A glutamate sits in a loop of our target, with an arginine and neighbouring asparagines from an antibody gathered around its negative charge. The target is a DUF6894 domain-containing protein from an unclassified Sphingomonas, and the binder is an antibody Fv.

Here is the target sequence: MTIYFFNIIEGDEYISDLEGIDCSDLAAVQKAAIAGASGLIAEAMKKGEQDYRGRFEVADERGATVLSLAFACPITIKIIPPLAKES

And here is the starting antibody: VH: EVQLVESGGGLVKPGGSLRLSCAASGFRLFIIAMNWVRQAPGKGLEWVGRIRNFMNGGPTDYAAPVKGRFTISRDDSKNTLYLQMNSLKSEDTAVYYCTTGPSPISGDPLGGYWGQGTLVTVSS VL: QSVLTQPPSVSGAPGQRVTISCTGSSSNIGAGNYVYWYQQLPGTAPKLIIYGNNNRPSGVPDRFSASKSGPSASLAITGLQAEDEADYYCQSFDSSLNYGQVFGTGTKVTVL

In silico complex, binder last:
């Protein structure tokens, strides 16, 4: 088990992961990064954002990047009026 | 700029309940661990509890004196941390701070932001 | 509840050196967990002055230094100045509490 840091890049912002996540292997790292991206996208949807993009730069304990995962999601939520029944 | 602003403090009777809020700006609080720390008047700092970031699933941990009575939560859409305090006792009287706090597994200076605090007084 | 032990007070004349001890246990500082130091001026929130055992954040004067040995840590203030009069807290993490924070009892520094 090794601790990996899931740093986030959003536009010009770099957000350091100060907690880390204990992962058994790089496959677990990738699975966690995908789940994390889904969570960030969901948060953007809750805030009403129309587009969300970012990148994980996952580092090991030595600071070496072991995974870079980019994500981008256009977000469109519209209220659609109820369909009128044919009379 | 990073800011943390606590609110919701006040006077409450023993056995009562109170909800504190910590409004965060300049960062998204669900991405990092958040802590509550309290300080009784004229006394030292005492850790209350922590909620970990969403990547870790947001688990909470509490200090023994408050476990089972206090609940930490967050509302990511409002970028706000909460402390629900139930079954309050006189020994819970303190200024309550929210803080990003340093990580247990990193020696990095990131974190360590503190709000101004909000006073909770538990008295008959 | 776990706590780190500090002397209640220390004092020194301007220009002198003072030290503040911070004694923990095998489950916190003795477990190798990081030590942080905070300065709290009267009526204000704590301010981080030492991180990761012995490092200073930007803007903290180099007359503040710290060290860690075994279950104990120490903060030193050299060239003591009037504005250093404050309460100082060490802080670490306790492995037995799922790395919950533990604070020192606090030390009042008085400038004579």
């Amino acid at each position: 088990m090794t601790i990996y840091f899931f740093n986030i890049i959003e536009g010009d912002e770099y957000i350091s992961d100060l907690e880390g996540i204990d992962c058994s292997d790089l496959a677990a790292v990738q699975k966690a990064a995908i789940a994390g991206a889904s969570g960030l996208i969901a948060e953007a949807m809750k805030k009403g954002e129309q587009d969300y993009r970012g990148r994980f730069e996952v580092a090991d304990e030595r600071g070496a990047t072991v995974l870079s995962l980019a994500f981008a999601c256009p977000i469109t939520i519209k209220i659609i009026p109820p369909l009128a029944k044919e009379s | 700029e990073v800011q943390l602003v606590e609110s919701g403090g006040g006077l409450v009777k023993p056995g009562g309940s109170l909800r504190l809020s910590c409004a965060a700006s300049g960062f998204r609080l669900f991405i990092i661990a958040m802590n509550w720390v309290r300080q009784a008047p004229g006394k030292g700092l005492e850790w209350v509890g922590r909620i970990r970031n969403f990547m870790n699933g947001g688990p909470t941990d509490y200090a023994a004196p408050v476990k089972g009575r206090f609940t930490i939560s967050r509302d990511d859409s409002k970028n706000t941390l909460y402390l629900q305090m139930n079954s309050l006792k006189s020994e819970d009287t303190a200024v309550y701070y929210c803080t990003t706090g340093p990580s247990p597994i990193s020696g990095d200076p990131l974190g360590g932001y503190w709000g101004q605090g909000t006073l909770v007084t538990v008295s008959s | 509840q776990s706590v780190l032990t500090q002397p209640p007070s220390v004092s020194g004349a301007p220009g002198q050196r003072v030290t503040i001890s911070c004694t923990g246990s095998s489950s916190n500082i003795g477990a190798g967990n990081y030590v942080y130091w905070y300065q709290q001026l009267p009526g204000t929130a704590p301010k981080l002055i030492i991180y990761g055992n012995n490092n200073r954040p930007s803007g903290v004067p180099d007359r503040f230094s710290a060290s860690k040995s075994g279950p104990s840590a120490s903060l030193a203030i050299t060239g003591l100045q009037a504005e250093d009069e404050a309460d100082y807290y060490c802080q670490s993490f306790d492995s037995s509490l799922n790395y919950g924070q533990v604070f020192g009892t606090g030390t009042k520094v008085t400038v004579l």

Numbering runs sequentially along each chain, without an antibody numbering scheme. I call antibody residues heavy or light; all others belong to the target. Every structure and binding effect here is a prediction, unmeasured and possibly mistaken.

Our glutamate is Glu19, which forms a salt bridge with heavy Arg52 and hydrogen bonds with heavy Asn53 and heavy Asn56. Nearby, heavy Phe54 lies against a target helix, and heavy Met55 settles among Phe6, Ile21, Gly36 and the target's Phe56. Each step starts from the best design so far, the parent sequence.

We begin with heavy Gly101Asp, in CDR-H3, where the glycine has no lasting contact with the target. Computed binding goes up, and we keep the mutation. The aspartate finds no steady partner either, though heavy Leu110 now reaches Ile15. Replacing a flexible glycine may restrain the loop, but the contacts do not settle this.

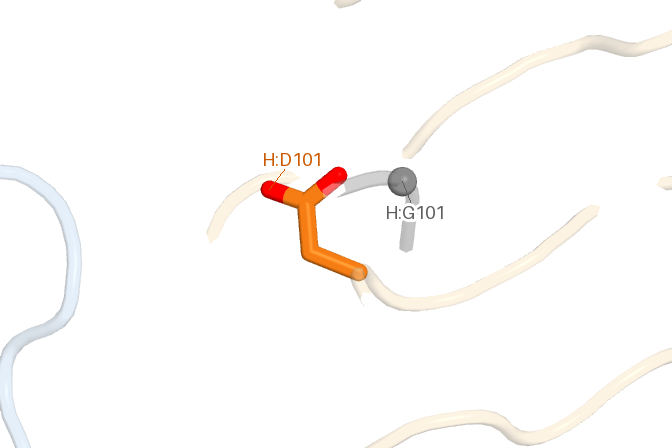
Heavy Gly101Asp, with the old residue gray and the new one orange; target residues, blue in close-ups, are too distant to appear here. Throughout, dashed lines are the polar contacts of just the one model drawn; some don't hold up in repeat predictions, and the text doesn't count them.

Next comes heavy Arg52Tyr + heavy Pro102Trp. The arginine pairs with Glu19, and the proline grazes Leu18. The variant comes out far behind in the prediction, with no reliable placement on the target. Losing the salt bridge or crowding CDR-H3 could be responsible.

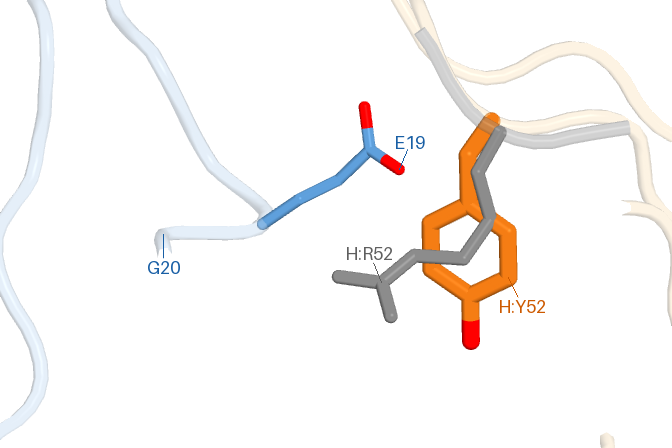
Heavy Arg52Tyr, laid onto the parent's pose beside target Glu19 and Gly20.

Now consider heavy Asn53Arg + light Asn55Lys. The heavy asparagine hydrogen bonds to Asp17 and Glu19, while the light one has no regular partner. Computed binding goes down sharply, and no dependable complex emerges. A positive charge looks attractive beside these acids, but arginine may be too long for the space.

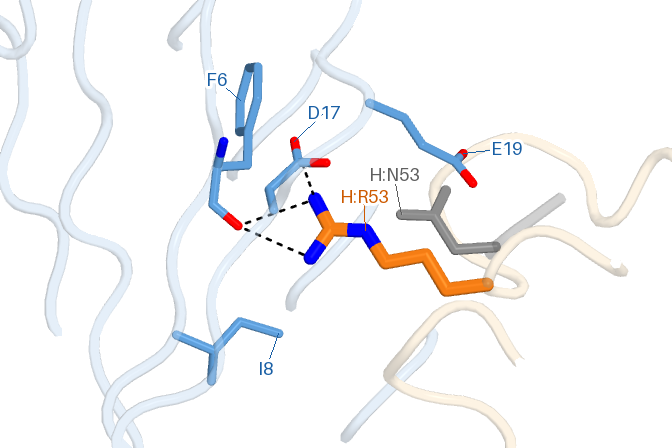
Heavy Asn53Arg among target Phe6, Ile8, Asp17 and Glu19.

With heavy Ile32Tyr + heavy Gly111Ser, we change an isoleucine that brushes Ile15 and Glu19, and a glycine without stable contacts. The modelled interface improves, and both mutations enter the parent sequence. Each new side chain rests against Leu18. Covering this hydrophobic loop residue probably helps, although we cannot divide the credit.

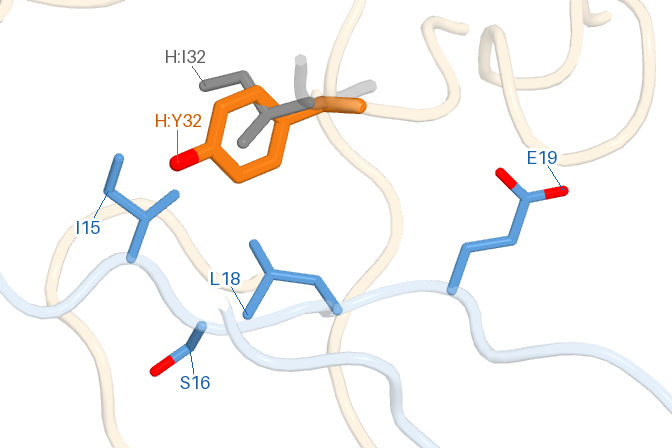
Heavy Ile32Tyr with target Ile15, Ser16, Leu18 and Glu19.

The next step is heavy Asn53His + heavy Leu110Tyr. The asparagine hydrogen bonds to Glu19, and the leucine just reaches Leu18. The modelled interface deteriorates badly, leaving the antibody's position uncertain. As with arginine, heavy position 53 may lack room for a larger residue, but the tyrosine could also be at fault.

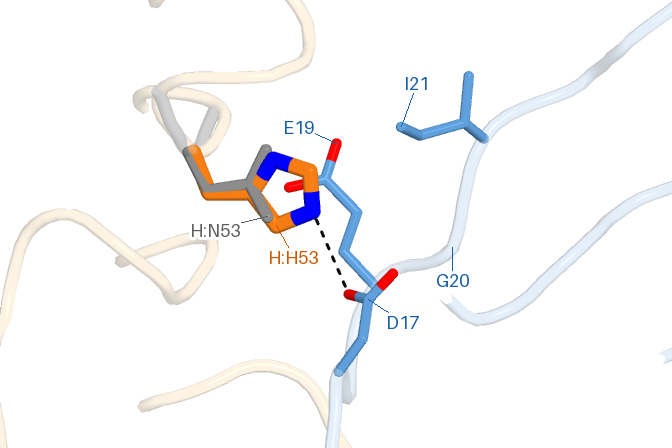
Heavy Asn53His near target Asp17, Glu19, Gly20 and Ile21.

Heavy Asp108Ser shortens a side chain that lies against Ser16 and hydrogen bonds to it. This comes out behind in the prediction, so the aspartate stays. Serine only skims Ser16 and Leu18, and the missing hydrogen bond is the likely cost.

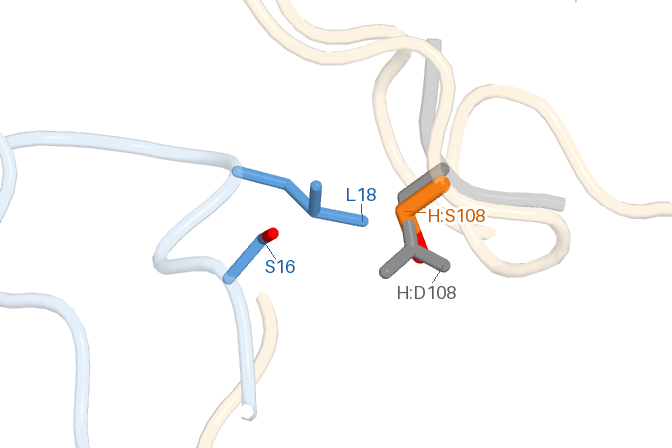
Heavy Asp108Ser beside target Ser16 and Leu18.

Take heavy Ile31Leu + light Gln101Met. The isoleucine, in CDR-H1, touches Ile15 on a target strand; the glutamine, in CDR-L3, has no persistent contact. Computed binding goes up, and we carry both forward. Leucine still touches Ile15 and methionine gains no partner, so the contacts leave this gain unexplained.

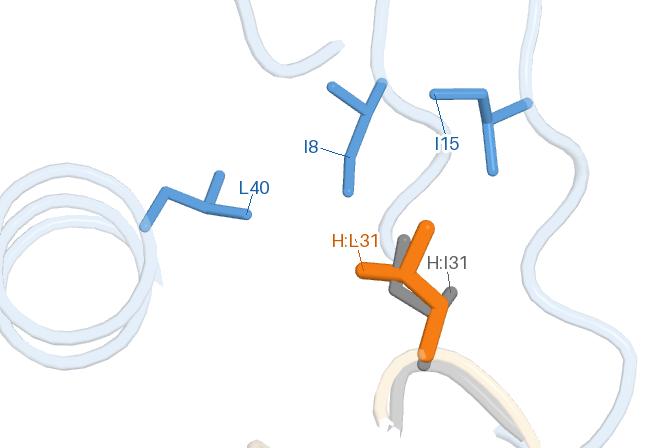
Heavy Ile31Leu with target Ile8, Ile15 and Leu40.

In heavy Met55Tyr + heavy Pro104Phe, rings replace the methionine in its hydrophobic patch and a proline resting on Phe5. The pair falls well behind in the prediction. Phenylalanine keeps Phe5, but tyrosine loses Phe6, and heavy Asp108 loses its hydrogen bond. Perhaps flexible methionine fits the patch better than a rigid ring, or the proline shapes CDR-H3.

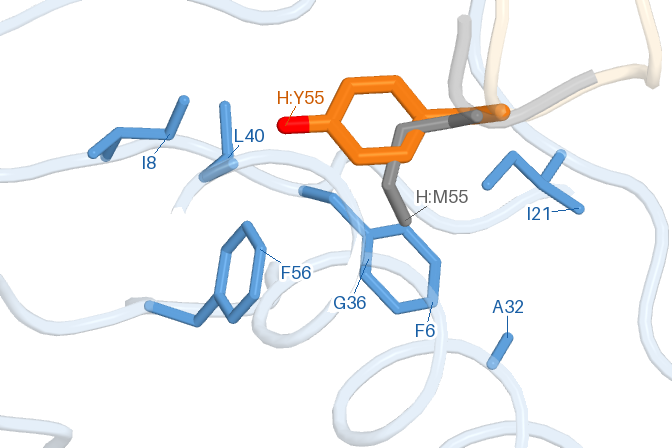
Heavy Met55Tyr amid target residues including Phe6, Ile21, Gly36 and Phe56.

We turn to heavy Asn56Asp + heavy Pro102Trp. The asparagine hydrogen bonds to Glu19 and the Gly20 backbone, while the proline lightly meets Leu18. Computed binding goes down steeply, with no trustworthy arrangement to inspect. Aspartate could repel Glu19, although the tryptophan was also present in an earlier collapse.

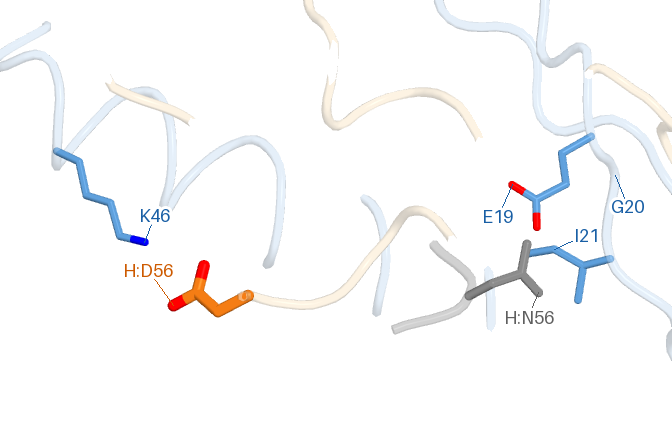
Heavy Asn56Asp, laid onto the parent's pose near target Glu19, Gly20, Ile21 and Lys46.

Heavy Arg52Tyr + heavy Ile105Met changes the arginine paired with Glu19 and an isoleucine touching Phe5 and Glu61. The modelled interface deteriorates. Methionine keeps those neighbours and adds Arg62, but tyrosine hardly reaches Glu19, so the lost salt bridge is a plausible cause. Since a complex is still predicted with this tyrosine, suspicion grows around heavy Pro102Trp.

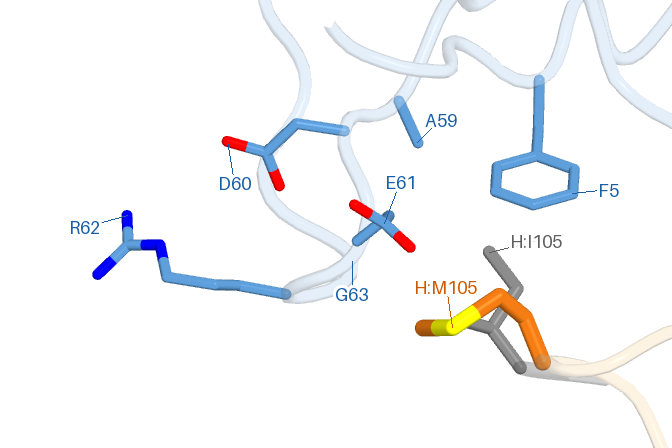
Heavy Ile105Met with target Phe5 and the stretch from Ala59 to Gly63.

What about heavy Asp108Phe, replacing the hydrogen-bond partner of Ser16? Computed binding goes down a long way. The ring makes no sustained target contact, apparently giving up a polar interaction for nothing in return.

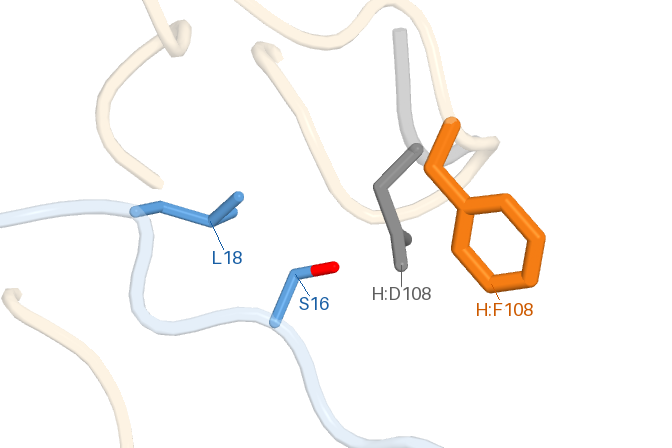
Heavy Asp108Phe near target Ser16 and Leu18.

Heavy Leu110Ile moves a branch in a side chain that only grazes Leu18. It comes out far behind in the prediction. Isoleucine actually sits more fully against Leu18, so the contacts do not explain the loss. Branching next to the backbone may disturb the loop.

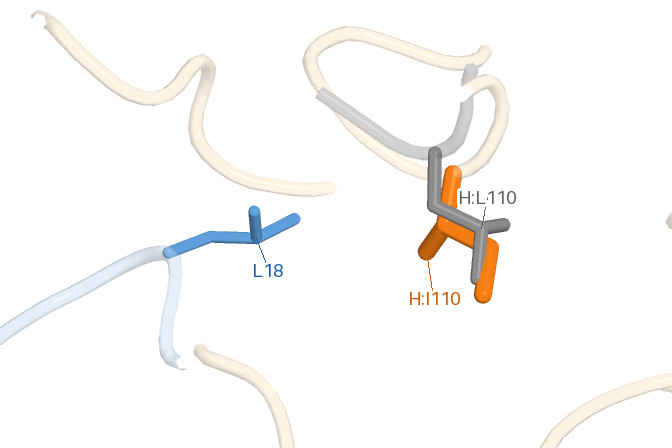
Heavy Leu110Ile beside target Leu18.

With heavy Ser103Pro, we replace a small CDR-H3 residue lying against Leu18. The modelled interface deteriorates markedly. Proline loses that contact, and neighbouring heavy Pro104 leaves Phe5, suggesting that the constrained backbone reshapes the loop.

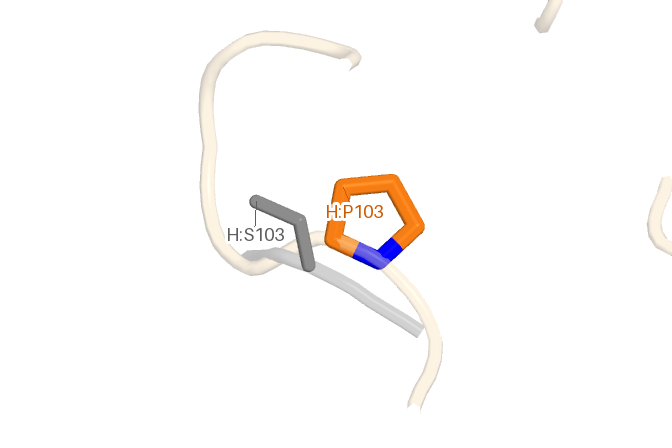
Heavy Ser103Pro, with the parent laid onto the new pose and no target residue close enough to draw.

Heavy Ser103Phe changes that same serine against Leu18. Here computed binding goes down sharply. The ring retains Leu18, but heavy Pro104 and heavy Ile105 both lose Phe5. Together, these steps suggest that a small, adaptable residue lets its neighbours reach the target strand.

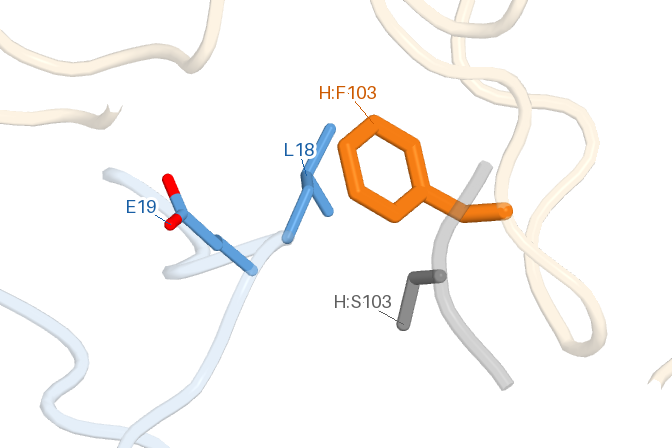
Heavy Ser103Phe with target Leu18 and Glu19.

Now take heavy Leu31Tyr + heavy Asn56Phe. The leucine touches Ile15, and the asparagine hydrogen bonds to Glu19 and the Gly20 backbone. This pair comes out ahead in the prediction and joins the parent sequence. Tyrosine spans Ile8, Ile15 and Leu40 while hydrogen bonding to Glu10, and phenylalanine lies against Glu19 and Ile21. Heavy Arg28 also switches its salt bridge from Glu10 to Glu43. Broader packing probably outweighs the asparagine's lost bonds, though neither mutation is tested alone.

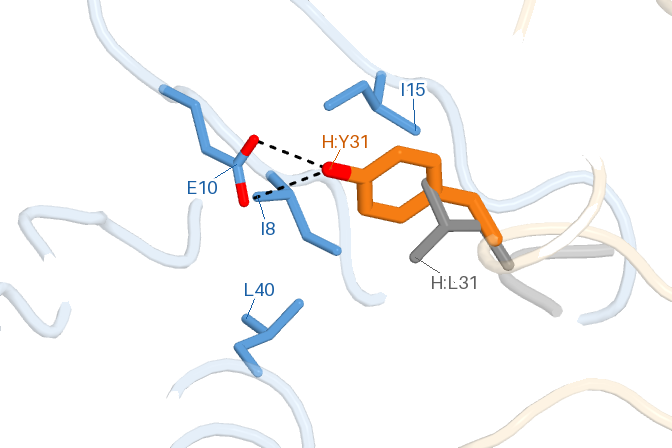
Heavy Leu31Tyr among target Ile8, Glu10, Ile15 and Leu40.

Heavy Tyr31Lys + heavy Asp101Val replaces that tyrosine, with its packing and its bond to Glu10, and an aspartate now near the like charge of Glu19. The modelled interface deteriorates greatly. Lysine forms salt bridges with Glu10 and Glu13, and valine meets Leu18, but the antibody shifts and heavy Tyr32 loses Leu18. Lysine also misses Ile8 and Leu40. Better charge pairing seems unable to repay the disturbed fit.

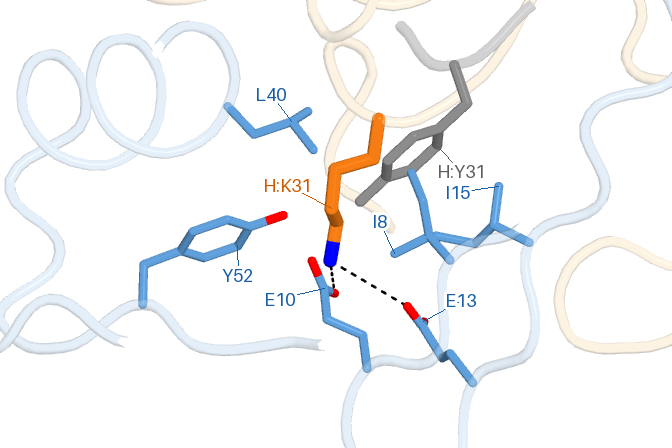
Heavy Tyr31Lys with target residues including Ile8, Glu10, Glu13, Ile15 and Leu40.

Heavy Asp108Ile puts a branched hydrocarbon where aspartate bonds to Ser16. The variant lands far behind in the prediction. Isoleucine contacts Ser16 and Leu18, but its side chain cannot hydrogen bond. Serine and phenylalanine lose that bond too, which makes it the likely common cause.

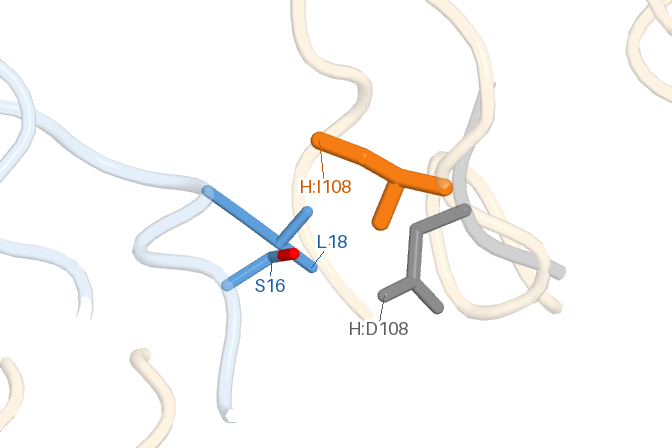
Heavy Asp108Ile beside target Ser16 and Leu18.

The best design overall therefore carries heavy Ile31Tyr + heavy Ile32Tyr + heavy Asn56Phe + heavy Gly101Asp + heavy Gly111Ser + light Gln101Met. It comes out far ahead of the start in the prediction, with a confidently modelled interface.

Here is its sequence: VH: EVQLVESGGGLVKPGGSLRLSCAASGFRLFYYAMNWVRQAPGKGLEWVGRIRNFMFGGPTDYAAPVKGRFTISRDDSKNTLYLQMNSLKSEDTAVYYCTTDPSPISGDPLSGYWGQGTLVTVSS VL: QSVLTQPPSVSGAPGQRVTISCTGSSSNIGAGNYVYWYQQLPGTAPKLIIYGNNNRPSGVPDRFSASKSGPSASLAITGLQAEDEADYYCQSFDSSLNYGMVFGTGTKVTVL

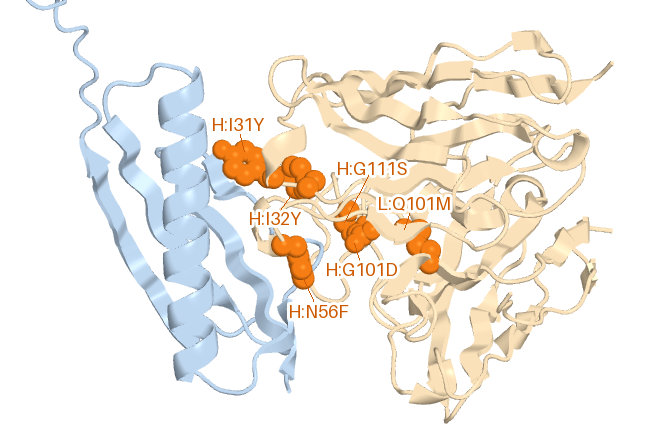
The whole final complex, with the target pale blue, the antibody pale orange and side chains that differ from the start as orange spheres.

So what does this target want? The predictions favor an interface carried mostly by the heavy chain. Around Glu19, they favor positive heavy Arg52 and compact, hydrogen-bonding heavy Asn53. For the hydrophobic surface between strands and helix, they favor flexible heavy Met55 flanked by phenylalanines, with heavy Tyr31 supplying both a ring and a hydroxyl for Glu10, and heavy Tyr32 covering Ile15 and Leu18. These preferences rest on modelled contacts and paired mutations, so they remain tentative.

The single mutations speak more clearly, all in CDR-H3. There the predictions favor heavy Asp108 for its bond to Ser16, aspartate over glycine at heavy 101, leucine over isoleucine at heavy 110, and small heavy Ser103, with heavy Pro104 and heavy Ile105 reaching Phe5. They argue against extra bulk at heavy 53, 102 and 103, against proline at heavy 103, and against giving up the polar contacts of heavy Arg52 or heavy Asp108.